# Side-chain replacements in a minibinder for a DUF7674 protein

The target was a DUF7674 domain-containing protein from *Rhodopirellula*, and the starting design was a helical minibinder of 63 residues.

Target sequence: MLERFPDLAAEFEGESAKMRVHIAFSRFYHATQNAIDDGDNELVKAYFQMADRLLANAHPEMRSLFHVVFVEHLKFDDGRKSRSWALGQLSARLRNEFASSLGCSEEVRAKLD

Starting design: SPPKKLKEFFKSLASALASDEGVSPEVSKELKKMAKELIKAVEAGDILEAADIANDMMNLIFN

Backbone model:
Amino acid sequence: MLERFPDLAAEFEGESAKMRVHIAFSRFYHATQNAIDDGDNELVKAYFQMADRLLANAHPEMRSLFHVVFVEHLKFDDGRKSRSWALGQLSARLRNEFASSLGCSEEVRAKLD
Amino acid sequence: SPPKKLKEFFKSLASALASDEGVSPEVSKELKKMAKELIKAVEAGDILEAADIANDMMNLIFN
């Protein structure tokens, strides 16, 4: 429950819209990571193209949300061939965004150059 | 044609962005119109246009 009564409905509704986008981005992350882990190369390429497009044109608040919900959760670091291949498929924009994220280990960062 | 899971993602995103919550009636009407165009683009296989419409919708909400 919000702490202020006068604007409660408007603030709550705005937060609800952000929550719905958050859920959509979370589902997109899981679909993407599943495709990576399954080695579905065509699907990974399609998802990375989409993530790149969303990131390229994102408003700052949406970019920040996409970063914390999608980008920083990507996993590339267990030696799995599908994950190593997917790491190499990141666009320049996605690579830079991931490299600056809390999800990028030092080991993976070194592979990105 | 676009992968099934990508179509599902866009339909879910369009629904989330076309919510009446947190926006004026005029913005809600425009978002619903844009959501229809987004879904049309997805069904036509134009996933880049779908992403552009989604970004436009998000810019309208978070402006």
């Amino acid at each position: 429950m919000l702490e202020r009564f006068p604007d409660l409905a408007a603030e709550f509704e705005g937060e609800s819209a952000k929550m719905r986008v958050h859920i959509a981005f979370s589902r997109f992350y899981h679909a993407t990571q599943n495709a990576i882990d399954d080695g579905d190369n065509e699907l990974v390429k399609a998802y990375f193209q989409m993530a790149d497009r969303l990131l390229a044109n994102a408003h700052p608040e949406m970019r920040s949300l996409f970063h914390v919900v999608f980008v920083e959760h990507l996993k590339f670091d267990d030696g799995r061939k599908s994950r190593s291949w997917a790491l190499g498929q990141l666009s320049a924009r996605l690579r830079n965004e991931f490299a600056s994220s809390l999800g990028c280990s030092e080991e993976v960062r070194a592979k990105l150059d | 044609s676009p992968p099934k899971k990508l179509k599902e993602f866009f339909k879910s995103l369009a629904s989330a962005l076309a919510s009446d919550e947190g926006v004026s009636p005029e913005v809600s009407k425009e978002l619903k119109k844009m959501a229809k165009e987004l879904i049309k683009a997805v069904e036509a296989g134009d996933i880049l246009e779908a992403a552009d419409i989604a970004n436009d919708m998000m810019n309208l909400i978070f402006n």

The binder met the target mainly through its first and third helices. On helix 1, Leu6 lay against target Tyr47, Phe9 against Phe28 and Met50, and Leu13 against Ala24. On helix 3, Leu48, Ala51, Asp52 and Asn55 gathered around target Arg53, while Met58 and Phe62 both reached target Met62.

Each variant carried one replacement and was compared with the current lead, initially the starting design. However plausible they seem, all the structures and binding effects described here were computed rather than measured.

## F10Y

The F10Y variant and the current lead were predicted to bind about equally well. Phe10, on binder helix 1, rested against target Met50, and tyrosine did the same. The added hydroxyl apparently made little difference, and the starting design remained the lead.

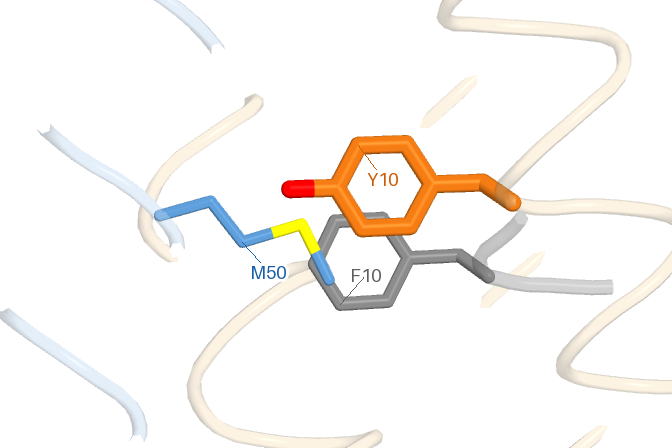
F10Y beside target Met50, with the old side chain in gray, the new one in orange and target residues in blue. The close-ups each come from a single predicted structure, whose polar contacts are dashed; the discussion ignores those that don't recur across predictions.

## K5I

Introducing K5I brought a large decline in predicted binding. Lys5, early in helix 1, had only grazed target Tyr47, and the isoleucine variant could not be placed reliably on the target. So slight a contact does not explain the loss, although a branched, nonpolar side chain may be ill suited to the edge of the interface.

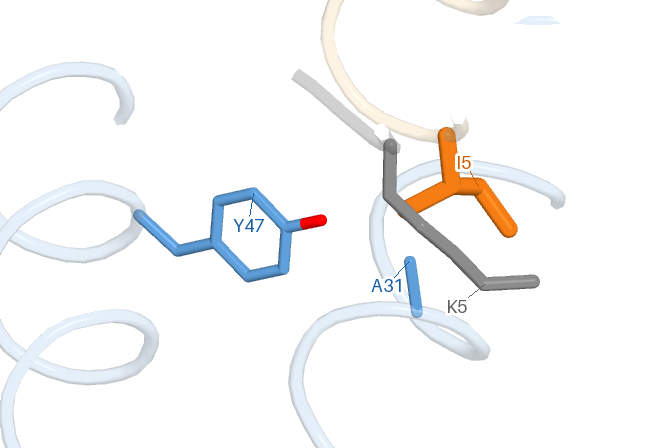
K5I with target Ala31 and Tyr47.

## N55D

Modelled binding under N55D was impaired. Asn55, on helix 3, had lain against target Leu54 and formed a hydrogen bond to the backbone of Arg53; with aspartate, no dependable binding arrangement emerged. Asparagine can donate a hydrogen bond to a backbone carbonyl, whereas a charged aspartate cannot, which probably accounted for the decline.

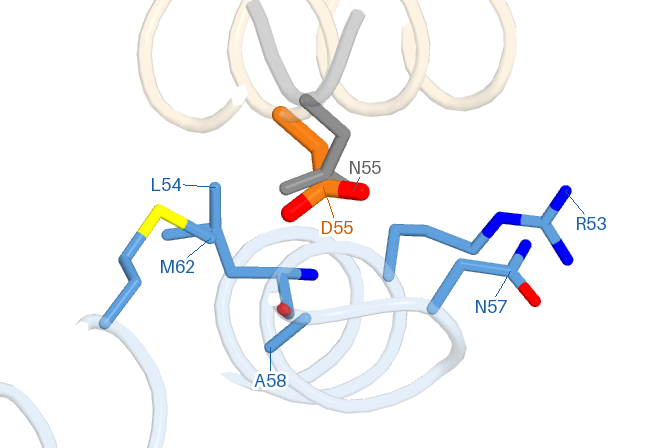
N55D with target Arg53, Leu54, Asn57, Ala58 and Met62.

## F10V

After F10V, the predicted affinity was much higher. Valine only brushed target Met50, where the phenylalanine had made firm contact, but the interface grew elsewhere. Binder Pro3 reached target Ala46, binder Ala51 met target Leu54, and binder Asn55 gained a hydrogen bond to the Leu54 backbone.

Since tyrosine had changed little, the likely inference is that an aromatic ring here kept the helices from settling closely against the target. This variant became the current lead.

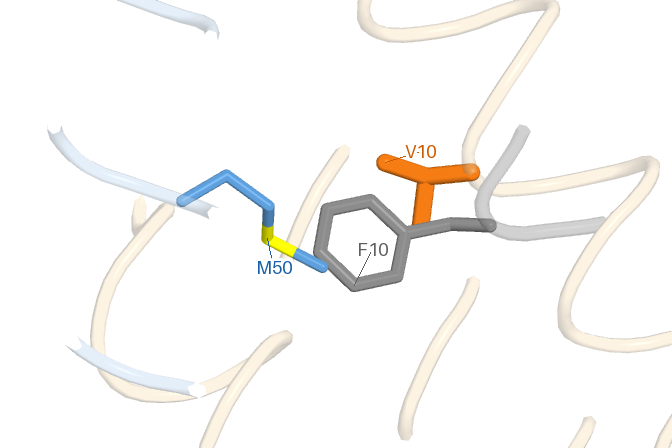
F10V beside target Met50.

## V27T

With V27T, computed affinity stayed near that of the current lead. Position 27, on binder helix 2, had no lasting contact with the target as either valine or the similarly shaped threonine. The contact between binder Ala51 and target Leu54 disappeared without evident cost, and the replacement was not kept.

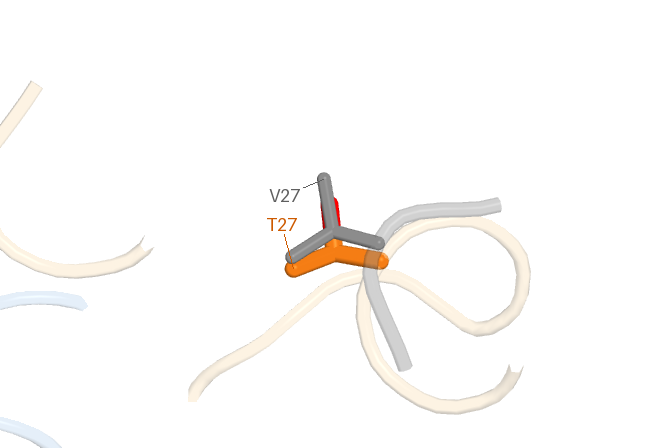
V27T, with no target residue near enough to be drawn.

## A51K

Set against the current lead, the A51K variant was predicted to bind far more weakly. Ala51, on helix 3, had nestled among target Met50, Arg53 and Leu54, and the lysine variant found no convincing position on the target. A space that suited a methyl group probably could not accommodate a long, charged side chain.

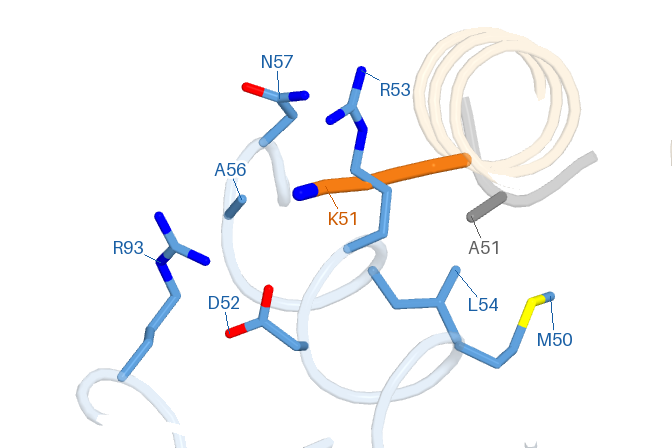
A51K laid onto the earlier design's pose, with target residues including Met50, Arg53 and Leu54.

## S19D

Introducing S19D produced no real shift in predicted binding. Ser19, in the loop after helix 1, had lain against target Arg20 and formed a hydrogen bond with it. Aspartate scarcely reached the arginine, despite their opposite charges, while binder Phe9 gained a contact with target Ala24. The serine's hydrogen bond seemed dispensable, and the lead was unchanged.

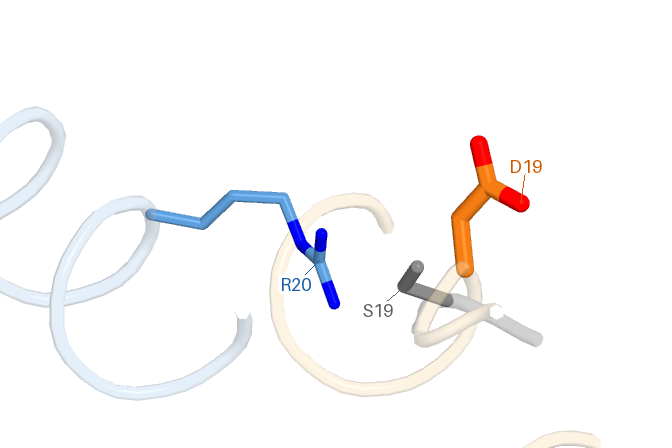
S19D beside target Arg20.

## D52R

Under D52R, modelled binding was essentially preserved. Asp52, on helix 3, had formed a salt bridge with target Arg53, whereas arginine made no persistent contact with the target. Salt bridges exposed to water often contribute little, because both partners are well solvated when apart, and that may have been true here. Aspartate stayed in the lead.

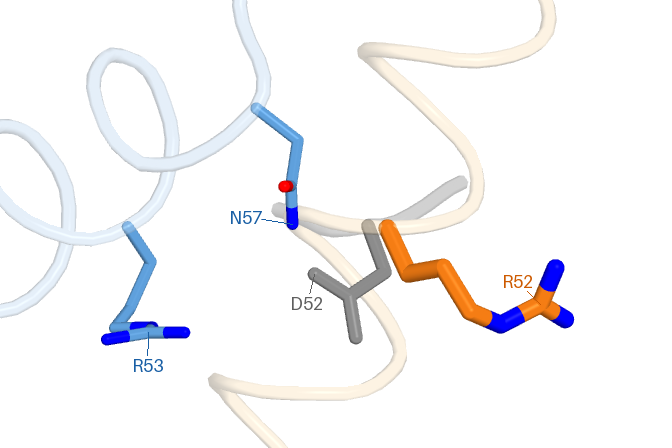
D52R with target Arg53 and Asn57.

## K7S

After K7S, the affinity was predicted to be higher. Neither lysine nor serine at this helix 1 position engaged the target steadily, so the effect was presumably indirect. Binder Phe9 gained contacts with target Ala31 and Tyr47, and the backbone of binder Ser12 formed a hydrogen bond with target Arg27. Meanwhile, binder Pro3 left target Leu43 and Ala46, and binder Asn55 lost its bond to the Leu54 backbone.

These changes suggest a small adjustment of helix 1, though they do not show why serine favored it. The variant, carrying F10V and K7S, became the current lead.

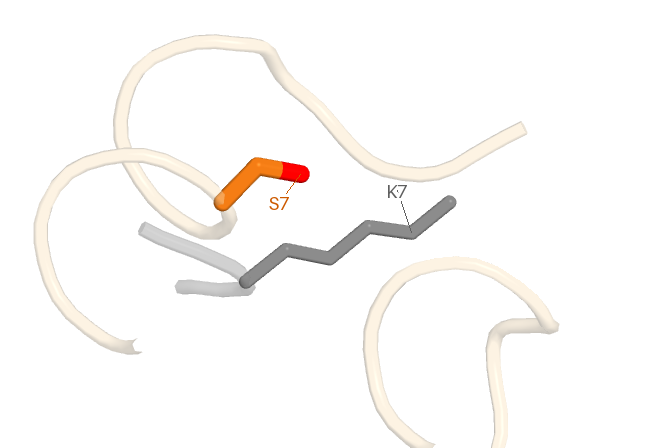
K7S, with no target residue close enough to appear.

## F62E

With F62E, predicted affinity fell far below that of the current lead. Phe62, at the end of helix 3, had contacted target Lys18, Val21, His59, Glu61 and Met62. With glutamate, the binder's placement became uncertain. The ring probably anchored this end of the helix, and a carboxylate would both sacrifice that nonpolar surface and bring a like charge near target Glu61.

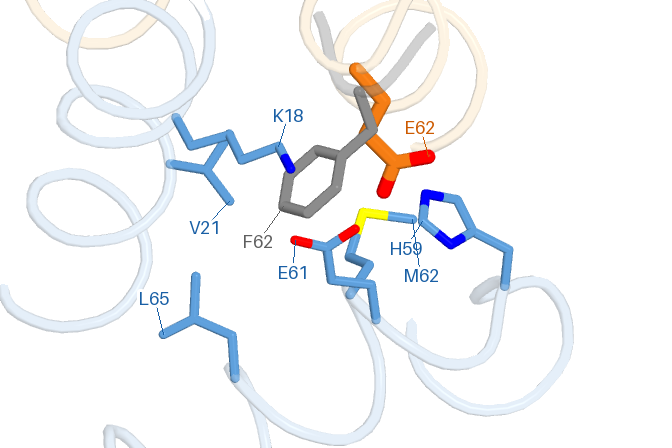
F62E laid onto the earlier design's pose, with target residues including Lys18, Val21, His59, Glu61 and Met62.

## A51D

The A51D variant was expected to bind much more weakly than the current lead. Binder Ala51 had sat against target Arg53 and Leu54, and the aspartate variant yielded no trustworthy model of the complex. Both charges had now fared badly here, even the one complementary to Arg53. The site therefore appeared to need a small, uncharged side chain.

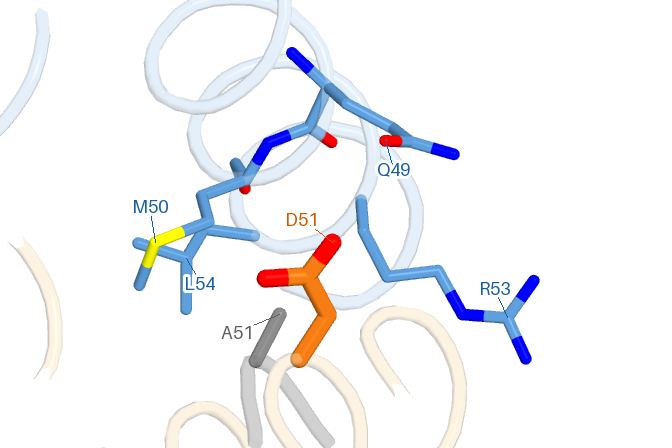
A51D laid onto the earlier design's pose, with target Gln49, Met50, Arg53 and Leu54.

## L13D

Introducing L13D led to a steep decline in computed binding. Leu13, on helix 1, had rested against target Ala24. Aspartate instead formed a salt bridge with target Arg27, and the binder shifted. The hydrogen bonds from the backbone of binder Ser12 to Arg27 and from that of binder Leu17 to target Arg20 were lost, as was the contact between binder Ile61 and Arg20. The new ion pair evidently could not compensate for the lost nonpolar contact and the disturbed fit.

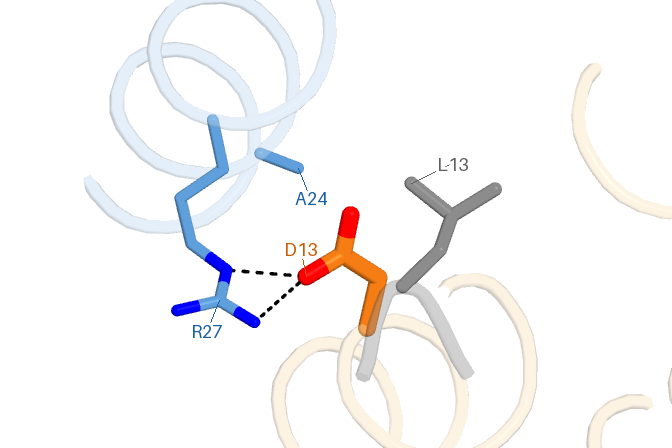
L13D with target Ala24 and Arg27.

## I61K

Predicted binding under I61K was improved. Ile61, near the end of helix 3, had touched target Ala17, Arg20 and Val21; lysine kept only Ala17, and the binder moved. At the far end of the interface, binder Pro3 regained target Leu43, binder Lys5 exchanged Leu43 for Ala31, and binder Leu6 met target Met50. Binder Phe9 gave up target Arg27 and Ala31.

The benefit may have come from this reseating, since the lysine itself touched less of the target. I61K joined F10V and K7S in the current lead.

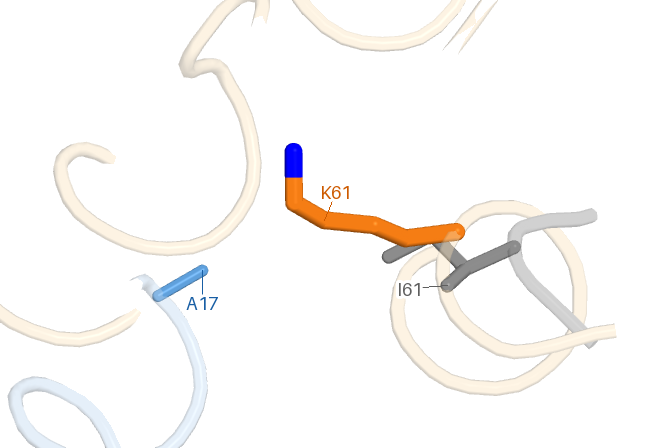
I61K beside target Ala17, with the old binder laid onto the new pose.

## A50L

After A50L, the modelled affinity was much lower. Binder Ala50, on helix 3, had made only glancing contact with target Met50, and the leucine variant had no well-defined place on the target. Leucine might seem a natural partner for methionine, but its bulk probably crowded either the interface or the binder's own helices.

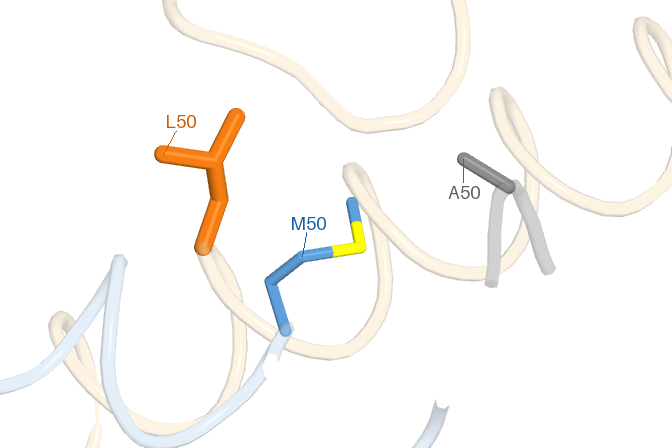
A50L laid onto the earlier design's pose, beside target Met50.

## N55D in the K7S, F10V and I61K background

Made in this background, N55D left predicted affinity far below that of the current lead. Binder Asn55 had lain against target Leu54 and formed hydrogen bonds to the backbones of Arg53 and Leu54. Aspartate turned instead to target Asn57 and the backbone of Ala58.

Binder Phe62 traded target His59 for Val21, binder Ala51 lost target Leu54, and binder Asp52 lost close contact with Arg53. As in the starting design, the amide's ability to donate hydrogen bonds seemed important for positioning helix 3.

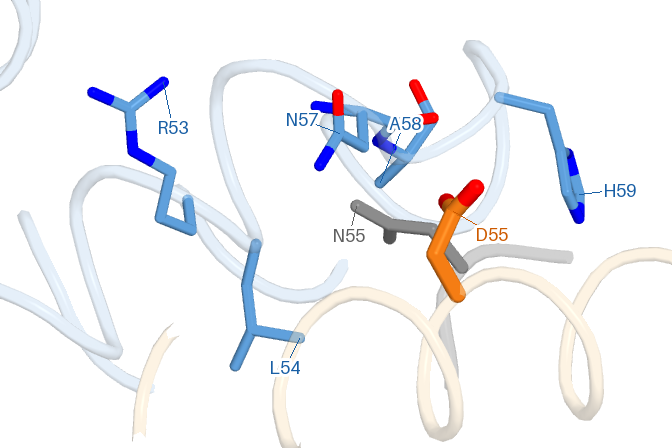
N55D with target Arg53, Leu54, Asn57, Ala58 and His59.

## K5E

The K5E variant and the current lead were computed to bind about the same. Binder Lys5 lay against target Ala31, and glutamate preserved that contact, so the sign of the charge seemed unimportant. Together with the isoleucine result, obtained in an earlier background, this suggests a preference for a long, polar side chain. Lysine was retained.

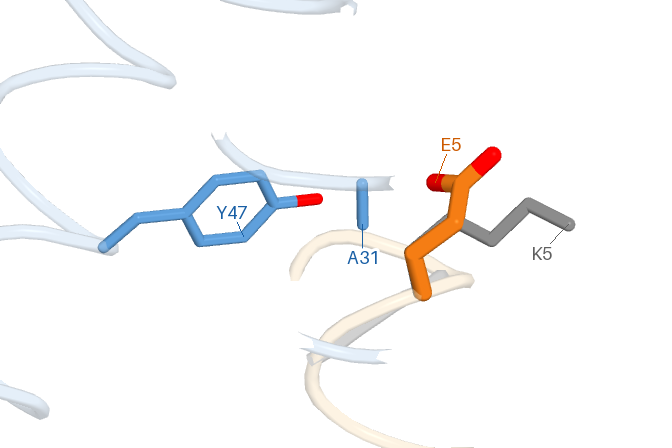
K5E with target Ala31 and Tyr47.

## L6Y

Introducing L6Y gave a marked decline in expected binding. Tyrosine at this helix 1 position touched target Tyr47 and Met50, just as leucine had. However, binder Phe9 lost target Phe25 and Leu54. New contacts from binder Ser12 to target Ala24 and Arg27, and from binder Met58 to Phe25, did not make up the difference. The larger ring may have levered Phe9 partly out of its hydrophobic pocket.

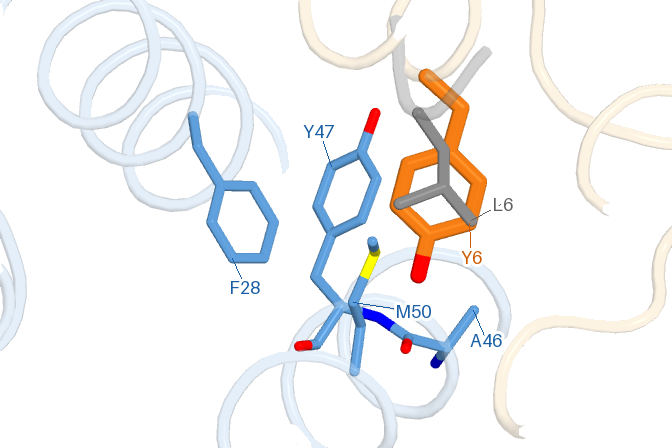
L6Y with target Phe28, Ala46, Tyr47 and Met50.

## A16W

Under A16W, predicted binding was severely impaired. Ala16, late in helix 1, had rested against target Arg20, whereas tryptophan lay against Ala17 and Val21. Binder Leu13 and Leu17 both lost target Val21, and binder Ser15 lost its hydrogen bond to Arg20, although binder Leu6 gained target Phe28. The bulky indole appeared to claim Val21 at its neighbors' expense.

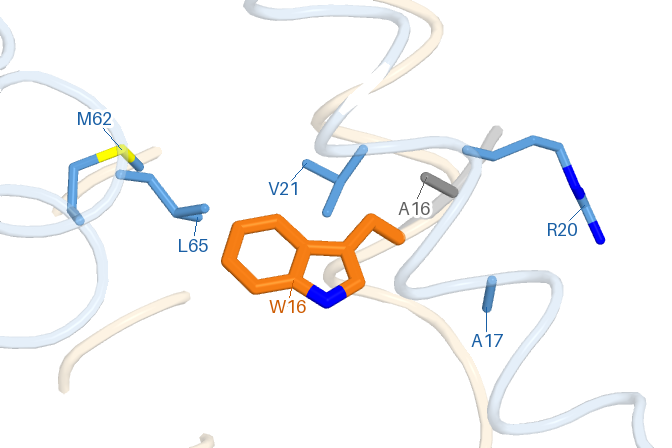
A16W with target residues including Ala17, Arg20 and Val21.

## A16I

After A16I, the predicted affinity was about the same. Isoleucine kept alanine's contact with target Arg20 and added Ala17 and Val21. Binder Glu21 formed a salt bridge with Arg20, binder Leu6 reached target Phe28, and binder Ala51 met target Met50.

As with tryptophan, the binder lost the Ser15 bond to Arg20 and the Leu17 contact with Val21, but this time Leu13 kept its hold on Val21. Moderate bulk thus seemed tolerable without being useful, and alanine was retained.

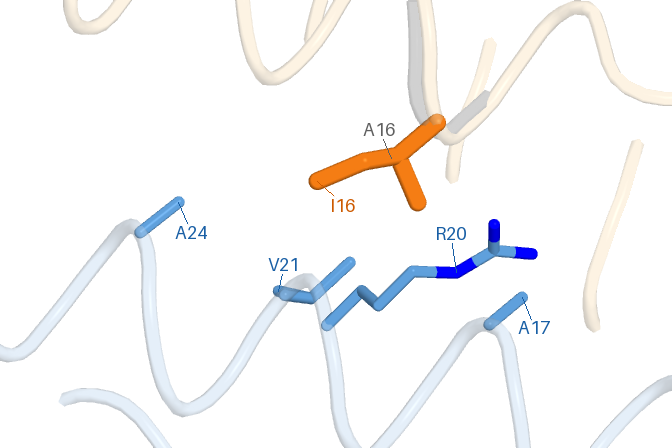
A16I with target Ala17, Arg20, Val21 and Ala24.

## The resulting design

The best design overall carried K7S, F10V and I61K, and it was predicted, with a confidently modelled interface, to bind far better than the starting design.

Final sequence: SPPKKLSEFVKSLASALASDEGVSPEVSKELKKMAKELIKAVEAGDILEAADIANDMMNLKFN

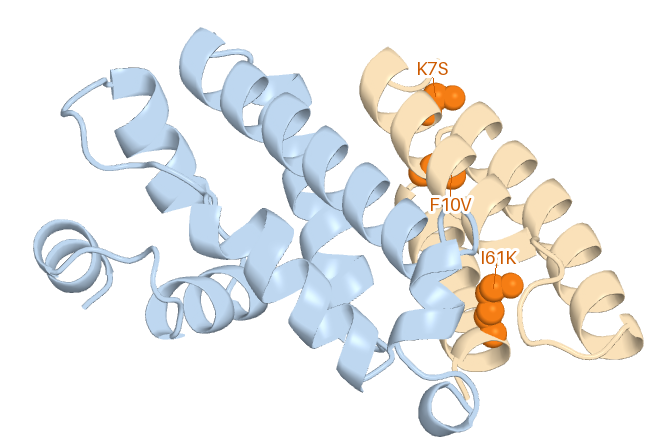
The final complex, with the target in pale blue, the binder in pale orange and the side chains that differ from the start as orange spheres.

## What the target wants from a binder

The predictions favor a close fit to the target's hydrophobic face. On binder helix 1, this meant leucine at position 6 against target Tyr47 and Met50, and a nonpolar residue at 13 against Val21 and Phe25. Between them, binder Phe9 lay among target Ala24, Phe25, Phe28, Met50 and Leu54, although its role was never tested by replacement.

On helix 3, the predictions favor alanine at positions 50 and 51, asparagine at 55 to bond with the backbone of target Arg53 and Leu54, and phenylalanine at 62 beside target Lys18, His59 and Met62. They also favor valine over an aromatic residue at binder position 10, serine at 7 and lysine at 61, none of which added target contacts of its own.

They disfavor tyrosine at binder position 6, tryptophan at 16, leucine at 50 and isoleucine at 5, along with either charge at 51 and acidic residues at 13, 55 and 62. Peripheral charges at 5, 19 and 52 could be altered with little predicted effect. In these models, a well-seated nonpolar surface and hydrogen bonds to the target's backbone appeared to matter more than salt bridges.